The binder covers a surface of helix, strand and loop on a putative restriction endonuclease domain-containing protein from Cyanophyceae, where aromatic and aliphatic side chains lie among charged ones, mostly acidic.

Target sequence: MVAATYKWSIDKWHELVDSGVLEGQKVELLEGDIVEMSPEGIEHSFTNESIVIYLRNKLSGLAHVREGHPITLDNSEPEPDIAIVRLPLANYRTHHPYAEDIYWLIEVSQRTLKKDLEEKVMTYARNGISEYWVIDLKNKKLIIHTQPSQDKYLQIVEYQSGIVKPQAFANIEIAIDNLLLY

Starting minibinder, 74 residues: MKLSKEQISKKLLDLIKKIQKNGDPKKNKKELIKLLKELRDKVETKEFIKIATTMTRILSEMMGIDFISPEDIQ

Predicted starting complex, target first:
């Protein structure tokens, strides 16, 4: 016999966050559960900052690159490491990016690889996030997920070097050597 | 001896995590009341009222049970 659990709606989650009662706690909402986020290691933060700088230069005038800020999905409000979203920035004065605002997401993964490749994959695919990248620091590879269908991506390709192009910007070349810095 | 904001938010997070894992609304309501009674003497009165009002309203609505009045946590 399994007891019922209580799930947070986005509205109740925002009410809780806006109240300030959880100020100082590093938490996010995933599939209706408030969960703690992992501390950031040195390699993670350096990689994250380096990728953000690189992408802001590459996508200047085309997209806004968000670093460590929430997105709002159905029953989830995660904080992806990097979210590439539609201009203008003023859109996000009154709400975090919704799925339709997002070109693609990037997670820099070190010790959370299972979460980033299983739990977050399901959440992002269910919400129609068209492209999702995982930077696997441990195995030194880029994993690109495209073609979301229900709770999975139908296309998953791994790279260790070379050039990739995001679906939303077919003329933008991204050098994998600027993503895999270890 | 007053608790810091960080200590208070940690205790509230710990309660939330318990509630997420436990489907018994009567037990969860008692746990909230117990925590609020514990905090009453360790938190400035104005801040305590804000916390108690916020938590009781949100969690009561989520659990579908009767509202917890200020008198219940005196």
């Amino acid at each position: 016999m399994v007891a019922a659990t209580y799930k947070w709606s986005i509205d109740k989650w925002h009410e809780l966050v806006d109240s300030g009662v959880l100020e100082g706690q590093k938490v996010e909402l995933l599939e209706g559960d408030i969960v703690e986020m992992s501390p950031e290691g040195i390699e993670h933060s350096f990689t994250n900052e380096s990728i953000v700088i690189y992408l802001r230069n590459k996508l200047s005038g085309l997209a806004h690159v968000r670093e460590g800020h929430p997105i709002t999905l159905d029953n989830s409000e995660p904080e992806p490491d990097i979210a590439i979203v539609r201009l203008p920035l003023a859109n996000y004065r009154t709400h975090h990016p919704y799925a339709e605002d997002i070109y693609w997401l990037i997670e820099v993964s070190q010790r959370t690889l299972k979460k980033d490749l299983e739990e977050k994959v399901m959440t992002y695919a269910r919400n129609g996030i068209s492209e999702y990248w995982v930077i696997d620091l441990k195995n030194k590879k880029l994993i690109i997920h495209t073609q979301p269908s229900q709770d999975k991506y139908l296309q998953i390709v791994e790279y260790q070097s070379g050039i990739v192009k995001p679906q939303a910007f077919a003329n933008i070349e991204i050098a994998i050597d600027n993503l895999l810095l270890y | 001896m007053k608790l810091s904001k960080e200590q208070i938010s940690k205790k509230l997070l710990d309660l939330i995590k318990k509630i997420q894992k436990n489907g018994d609304p009567k037990k969860n309501k008692k746990e909230l009341i117990k925590l609020l009674k514990e905090l009453r003497d360790k938190v400035e009165t104005k801040e305590f009222i804000k916390i108690a009002t916020t938590m009781t309203r949100i969690l009561s609505e989520m659990m579908g049970i009767d509202f917890i009045s200020p008198e219940d946590i005196q």

All structures and outcomes here are computed predictions, and none has been checked by measurement. At the start, the binder's first helix runs along target W8, the loop from V21 to Q25, and strand residues including I34 and E36. Its third helix meets target Y6, W8 and the helical stretch from K12 to S19. Each candidate changes the working design, meaning the best binder so far.

Should Q20R, K21R and I58L be made together, recognition of the target is predicted to deteriorate sharply. In the working design, Q20 hydrogen-bonds to target W8 and the backbone of I34, I58 rests against target W8, E15 and L16, and K21 only grazes target T5. The variant cannot be placed reliably, so its contacts are unknown. Arginine may be too long for the glutamine's site, but no single change can be blamed.

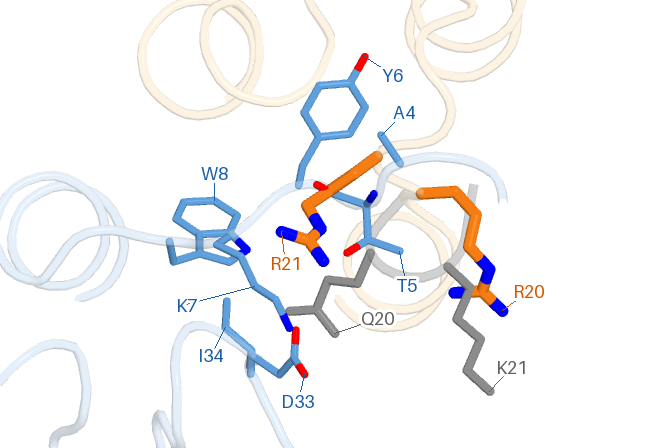
Q20R and K21R, laid onto the earlier pose near target T5, W8 and I34, with old side chains gray, new ones orange and target residues blue. These views use one predicted model apiece and draw its polar contacts as dashes; the description keeps to bonds found in a majority of the models.

According to the structural model, L12A, L39Y and R57K together decrease binding. Alanine keeps little of the leucine's contact with target V21, and lysine loses the arginine's salt bridge to target E15. Binder position 39, in the second helix, has no lasting target contact either way. A new salt bridge from binder K5 to target E23 apparently fails to cover the losses.

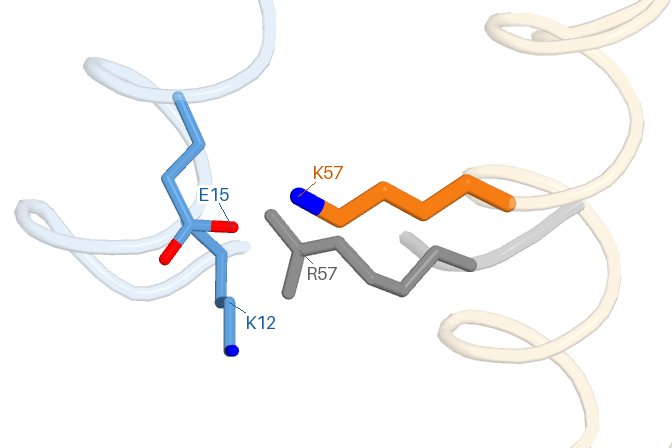
R57K beside target K12 and E15.

Modeled next is Q20V alone, and it appears to impair binding severely. Valine makes a backbone hydrogen bond with target Y6, but the glutamine's hydrogen bonds and packing around target W8, D33 and I34 disappear. The site seems to need a polar tip, which valine lacks.

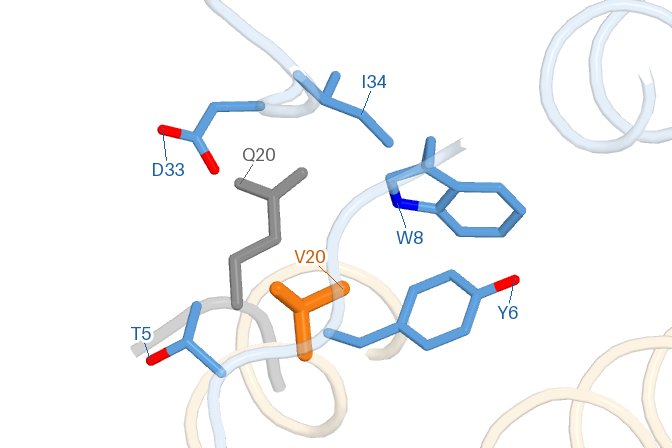
Q20V among target Y6, W8, D33 and I34.

Q20N is predicted to weaken binding greatly. Asparagine keeps the amide but is one carbon shorter, and it only brushes target T5, Y6 and W8. Reach therefore seems to matter here along with the ability to hydrogen-bond.

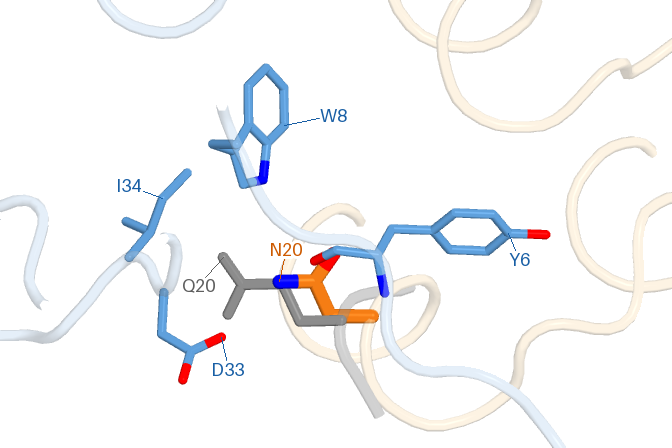
Q20N with target W8, D33 and I34.

Against the working design, the S9Q, K10L and K21L variant loses heavily on predicted affinity. Binder S9 fits against the target loop, hydrogen-bonding to Q25 and the backbone of E23, whereas the larger glutamine bonds to the backbone of target G20. Leucine at binder position 10 gives up the salt bridge to target E36, and position 21 remains marginal. Crowding at the loop and the lost charge pair are both plausible causes.

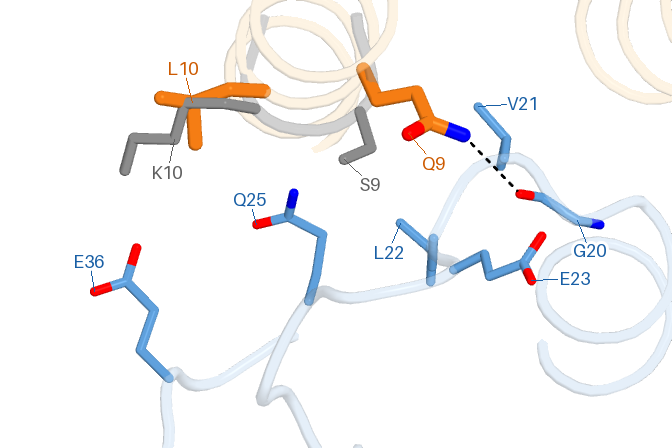
S9Q and K10L near target G20, E23, Q25 and E36.

Modeling S9G, K10R and L12N suggests better binding. Glycine touches the target loop only lightly, arginine preserves the salt bridge to target E36, and asparagine stays against target V21 while adding a hydrogen bond to its backbone. Binder K5, Q20 and M55 also gain contacts with target E23, V21 and D33, the last through a hydrogen bond from Q20. Less bulk and a new backbone bond may let the helix settle better, though the contributions cannot be separated. All three changes enter the working design.

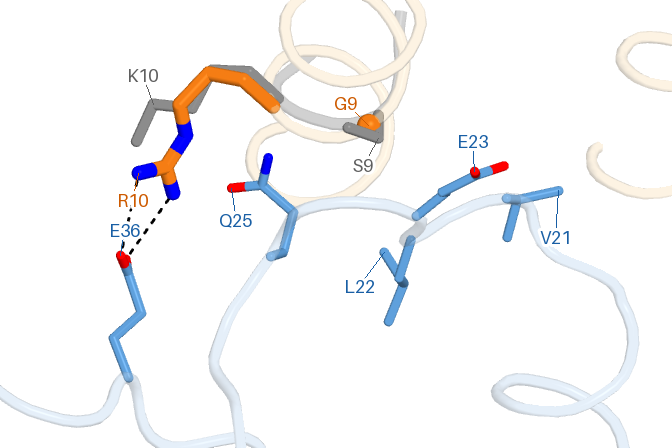
S9G and K10R near target L22, E23, Q25 and E36.

Should K17L be made, recognition is expected to continue much as before. A salt bridge to target E36 gives way to packing against target I34 and E36, while binder Q20 switches hydrogen-bond partners. The exchange seems roughly even, and K17 stays.

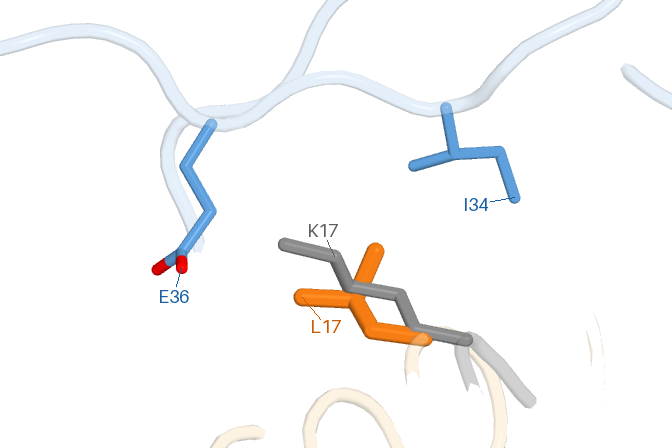
K17L beside target I34 and E36.

According to the structural model, K50Q leaves binding essentially unaffected. Both side chains merely skim target S19, so there is probably little to lose by removing the charge. Some contacts of binder I16 and Q20 shift, and the change is not kept.

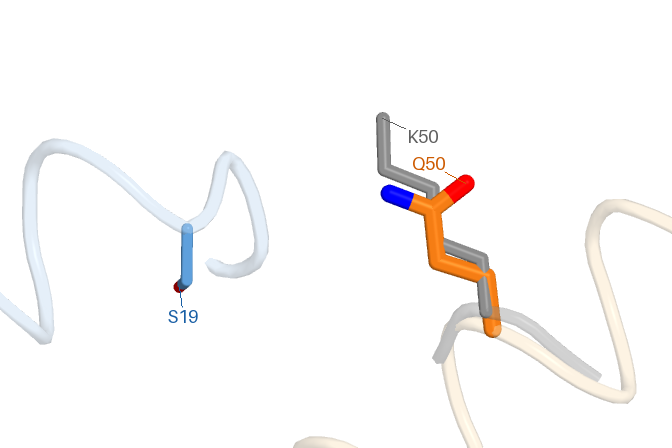
K50Q beside target S19.

The modeled combination of E6Q, I16L and K50E appears to leave binding about the same. Binder position 6 bonds to target Q25 through its backbone, which either residue can do. Leucine at 16 retains contact with target W8 and L16 and adds L22 and I34, while glutamate at 50 makes no persistent contact. The broader packing comes with no net gain, and the working design stands.

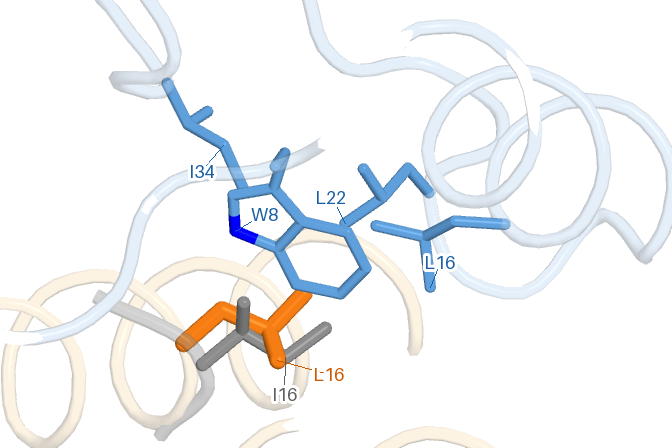
Binder I16L among target W8, L16, L22 and I34.

K50R has no appreciable effect on computed binding. Arginine reaches the backbone of target S19 and forms a hydrogen bond, perhaps worth little where water can compete for it. Lysine is retained.

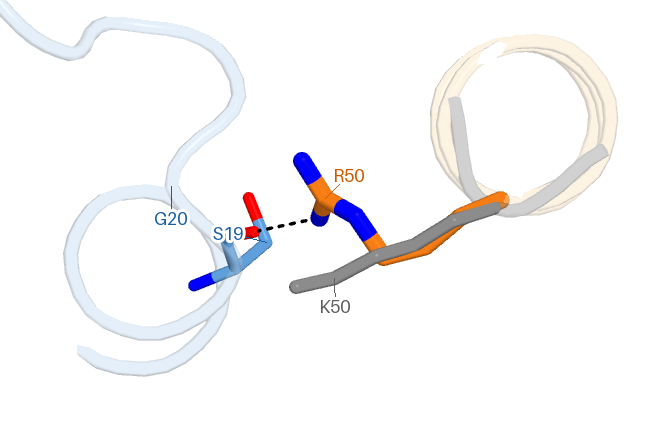
K50R near target S19 and G20.

Against the working design, the K5R, R10Q and E61I variant loses on predicted affinity. Arginine at 5 gains a salt bridge to target E23, but the bridges from binder positions 10 and 61 to target E36 and K12 vanish. The new glutamine and isoleucine lie against target Q25 and Y6 respectively, and binder I16 loses contact with target W8. These losses may together outweigh the gains.

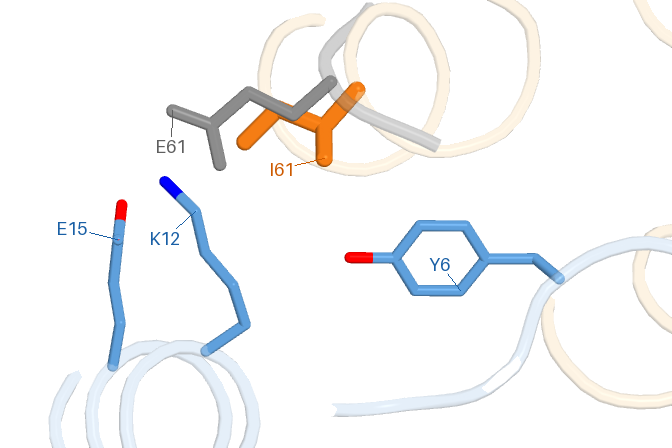
E61I with target Y6, K12 and E15.

Modeling T54D alone suggests better binding. This third-helix position moves from target V21 to S19, a more natural neighbor for a charged side chain. Binder Q20 regains its hydrogen bond to target W8, K50 bonds to the backbone of target S19, and the backbone of I58 bonds to target K12. Binder E61 loses its salt bridge to target K12 but also escapes the like charge of target E15. The benefit may come from this wider adjustment, and D54 joins the working design.

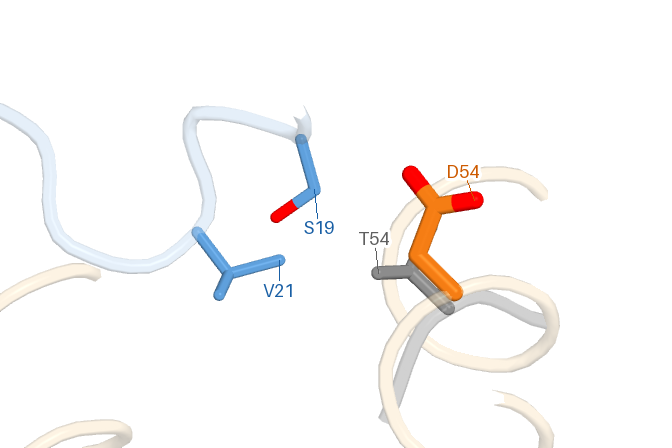
T54D beside target S19 and V21.

Should G9D, N22K and E61Q be made, recognition is predicted to deteriorate greatly. Beforehand, binder G9 sits close to the target's V21 to Q25 loop, N22 grazes target A3 and A4, and E61 hydrogen-bonds to target Y6. No dependable arrangement emerges for the variant. Aspartate could crowd the loop and repel target E23, but that is only an inference.

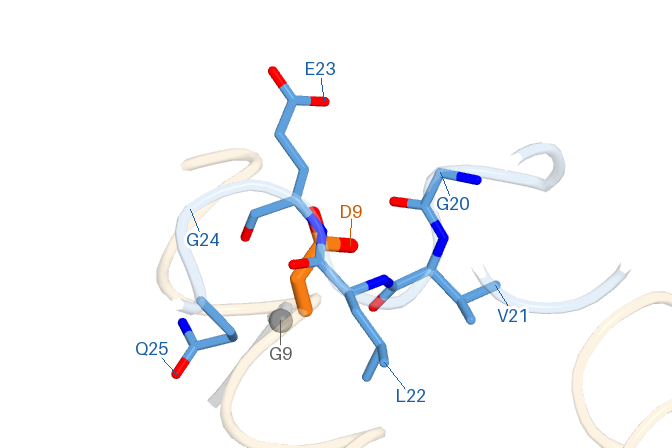
G9D, laid onto the earlier pose, beside target G20 through Q25.

According to the structural model, K5H, E61V and M62L decrease binding sharply. In the working design, K5 leans on target E23, E61 bonds to target Y6, and M62 lies against target Y6 and W8. The variant's placement is too uncertain to read. Valine cannot supply a side-chain hydrogen bond, and branched leucine may fit the rings less well than flexible methionine.

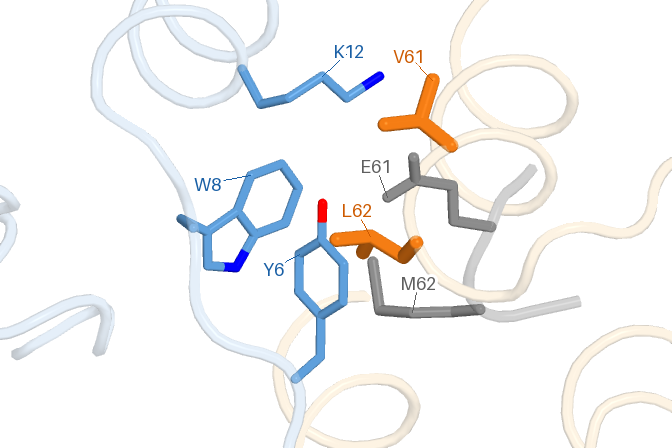
M62L and E61V, laid onto the earlier pose, near target Y6, W8 and K12.

What is modeled here is K21N, and it appears to leave binding about unchanged. Either residue makes only glancing contact with target T5, consistent with a position at the rim of the interface. K21 stays.

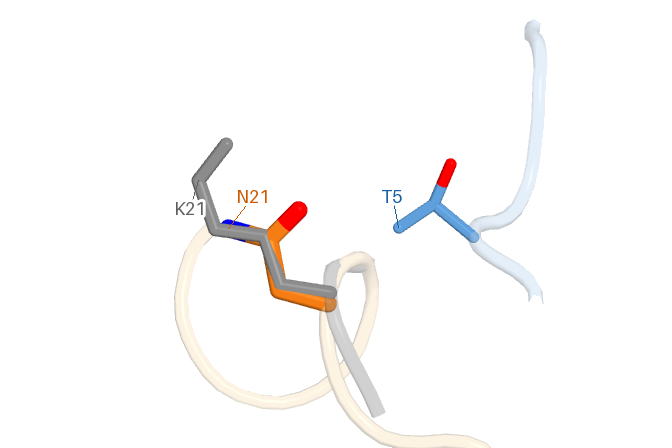
K21N beside target T5.

N12I, L13K and M62N together are predicted to weaken binding severely. The model finds no reliable placement, leaving only the old contacts as a guide. Isoleucine cannot reproduce the asparagine's side-chain bond to target V21. Lysine puts a charge where binder L13 nestles among target L22, Q25, V27 and E36, and asparagine at 62 offers less nonpolar surface to target Y6 and W8. Any of these could contribute.

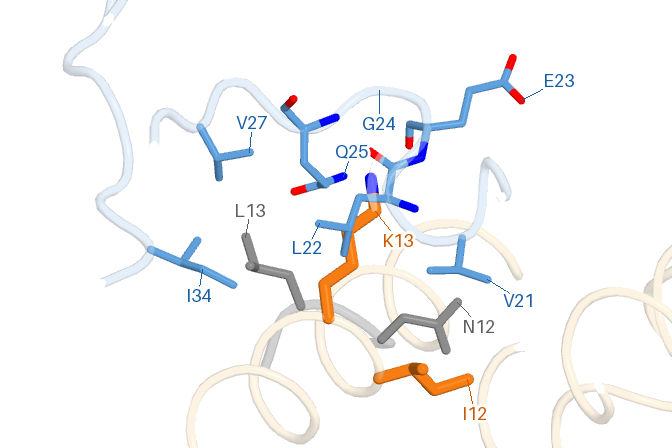
L13K and N12I, laid onto the earlier pose, near target V21, L22, Q25 and V27.

The best design overall carries S9G, K10R, L12N and T54D. It is predicted to bind better than the starting design, with a confidently modeled interface.

Final sequence: MKLSKEQIGRKNLDLIKKIQKNGDPKKNKKELIKLLKELRDKVETKEFIKIATDMTRILSEMMGIDFISPEDIQ

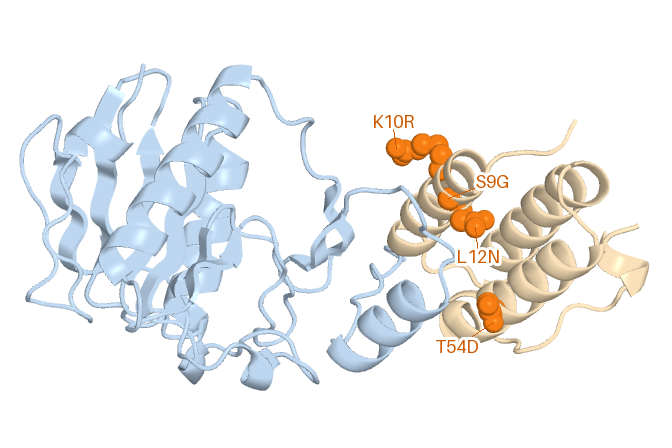
The whole final complex, with the target pale blue, the binder pale orange and the side chains that differ from the start as orange spheres.

The predictions favor a binder that holds this target with two helices. The clearest requirement is glutamine at binder position 20, long and polar enough to hydrogen-bond to target W8 and D33. Nonpolar binder residues L13, I16, M55, I58, L59 and M62 cover target Y6, W8, L16, V21, L22 and V27, although none is tested alone. Aspartate at binder position 54 is favored over threonine in its own right, while G9, R10 and N12 are favored as a set. Binder R10 and K17 pair with target E36, and R57 with target E15, though leucine serves about equally at 17. Binder positions 21 and 50 tolerate the single changes tried.

The predictions argue most directly against shorter side chains at binder position 20. With less certainty, because the changes come in groups, they also discourage bulk or negative charge at 9, loss of the positive charge at 10, polar residues at 13 and 62, and replacement of R57 or E61.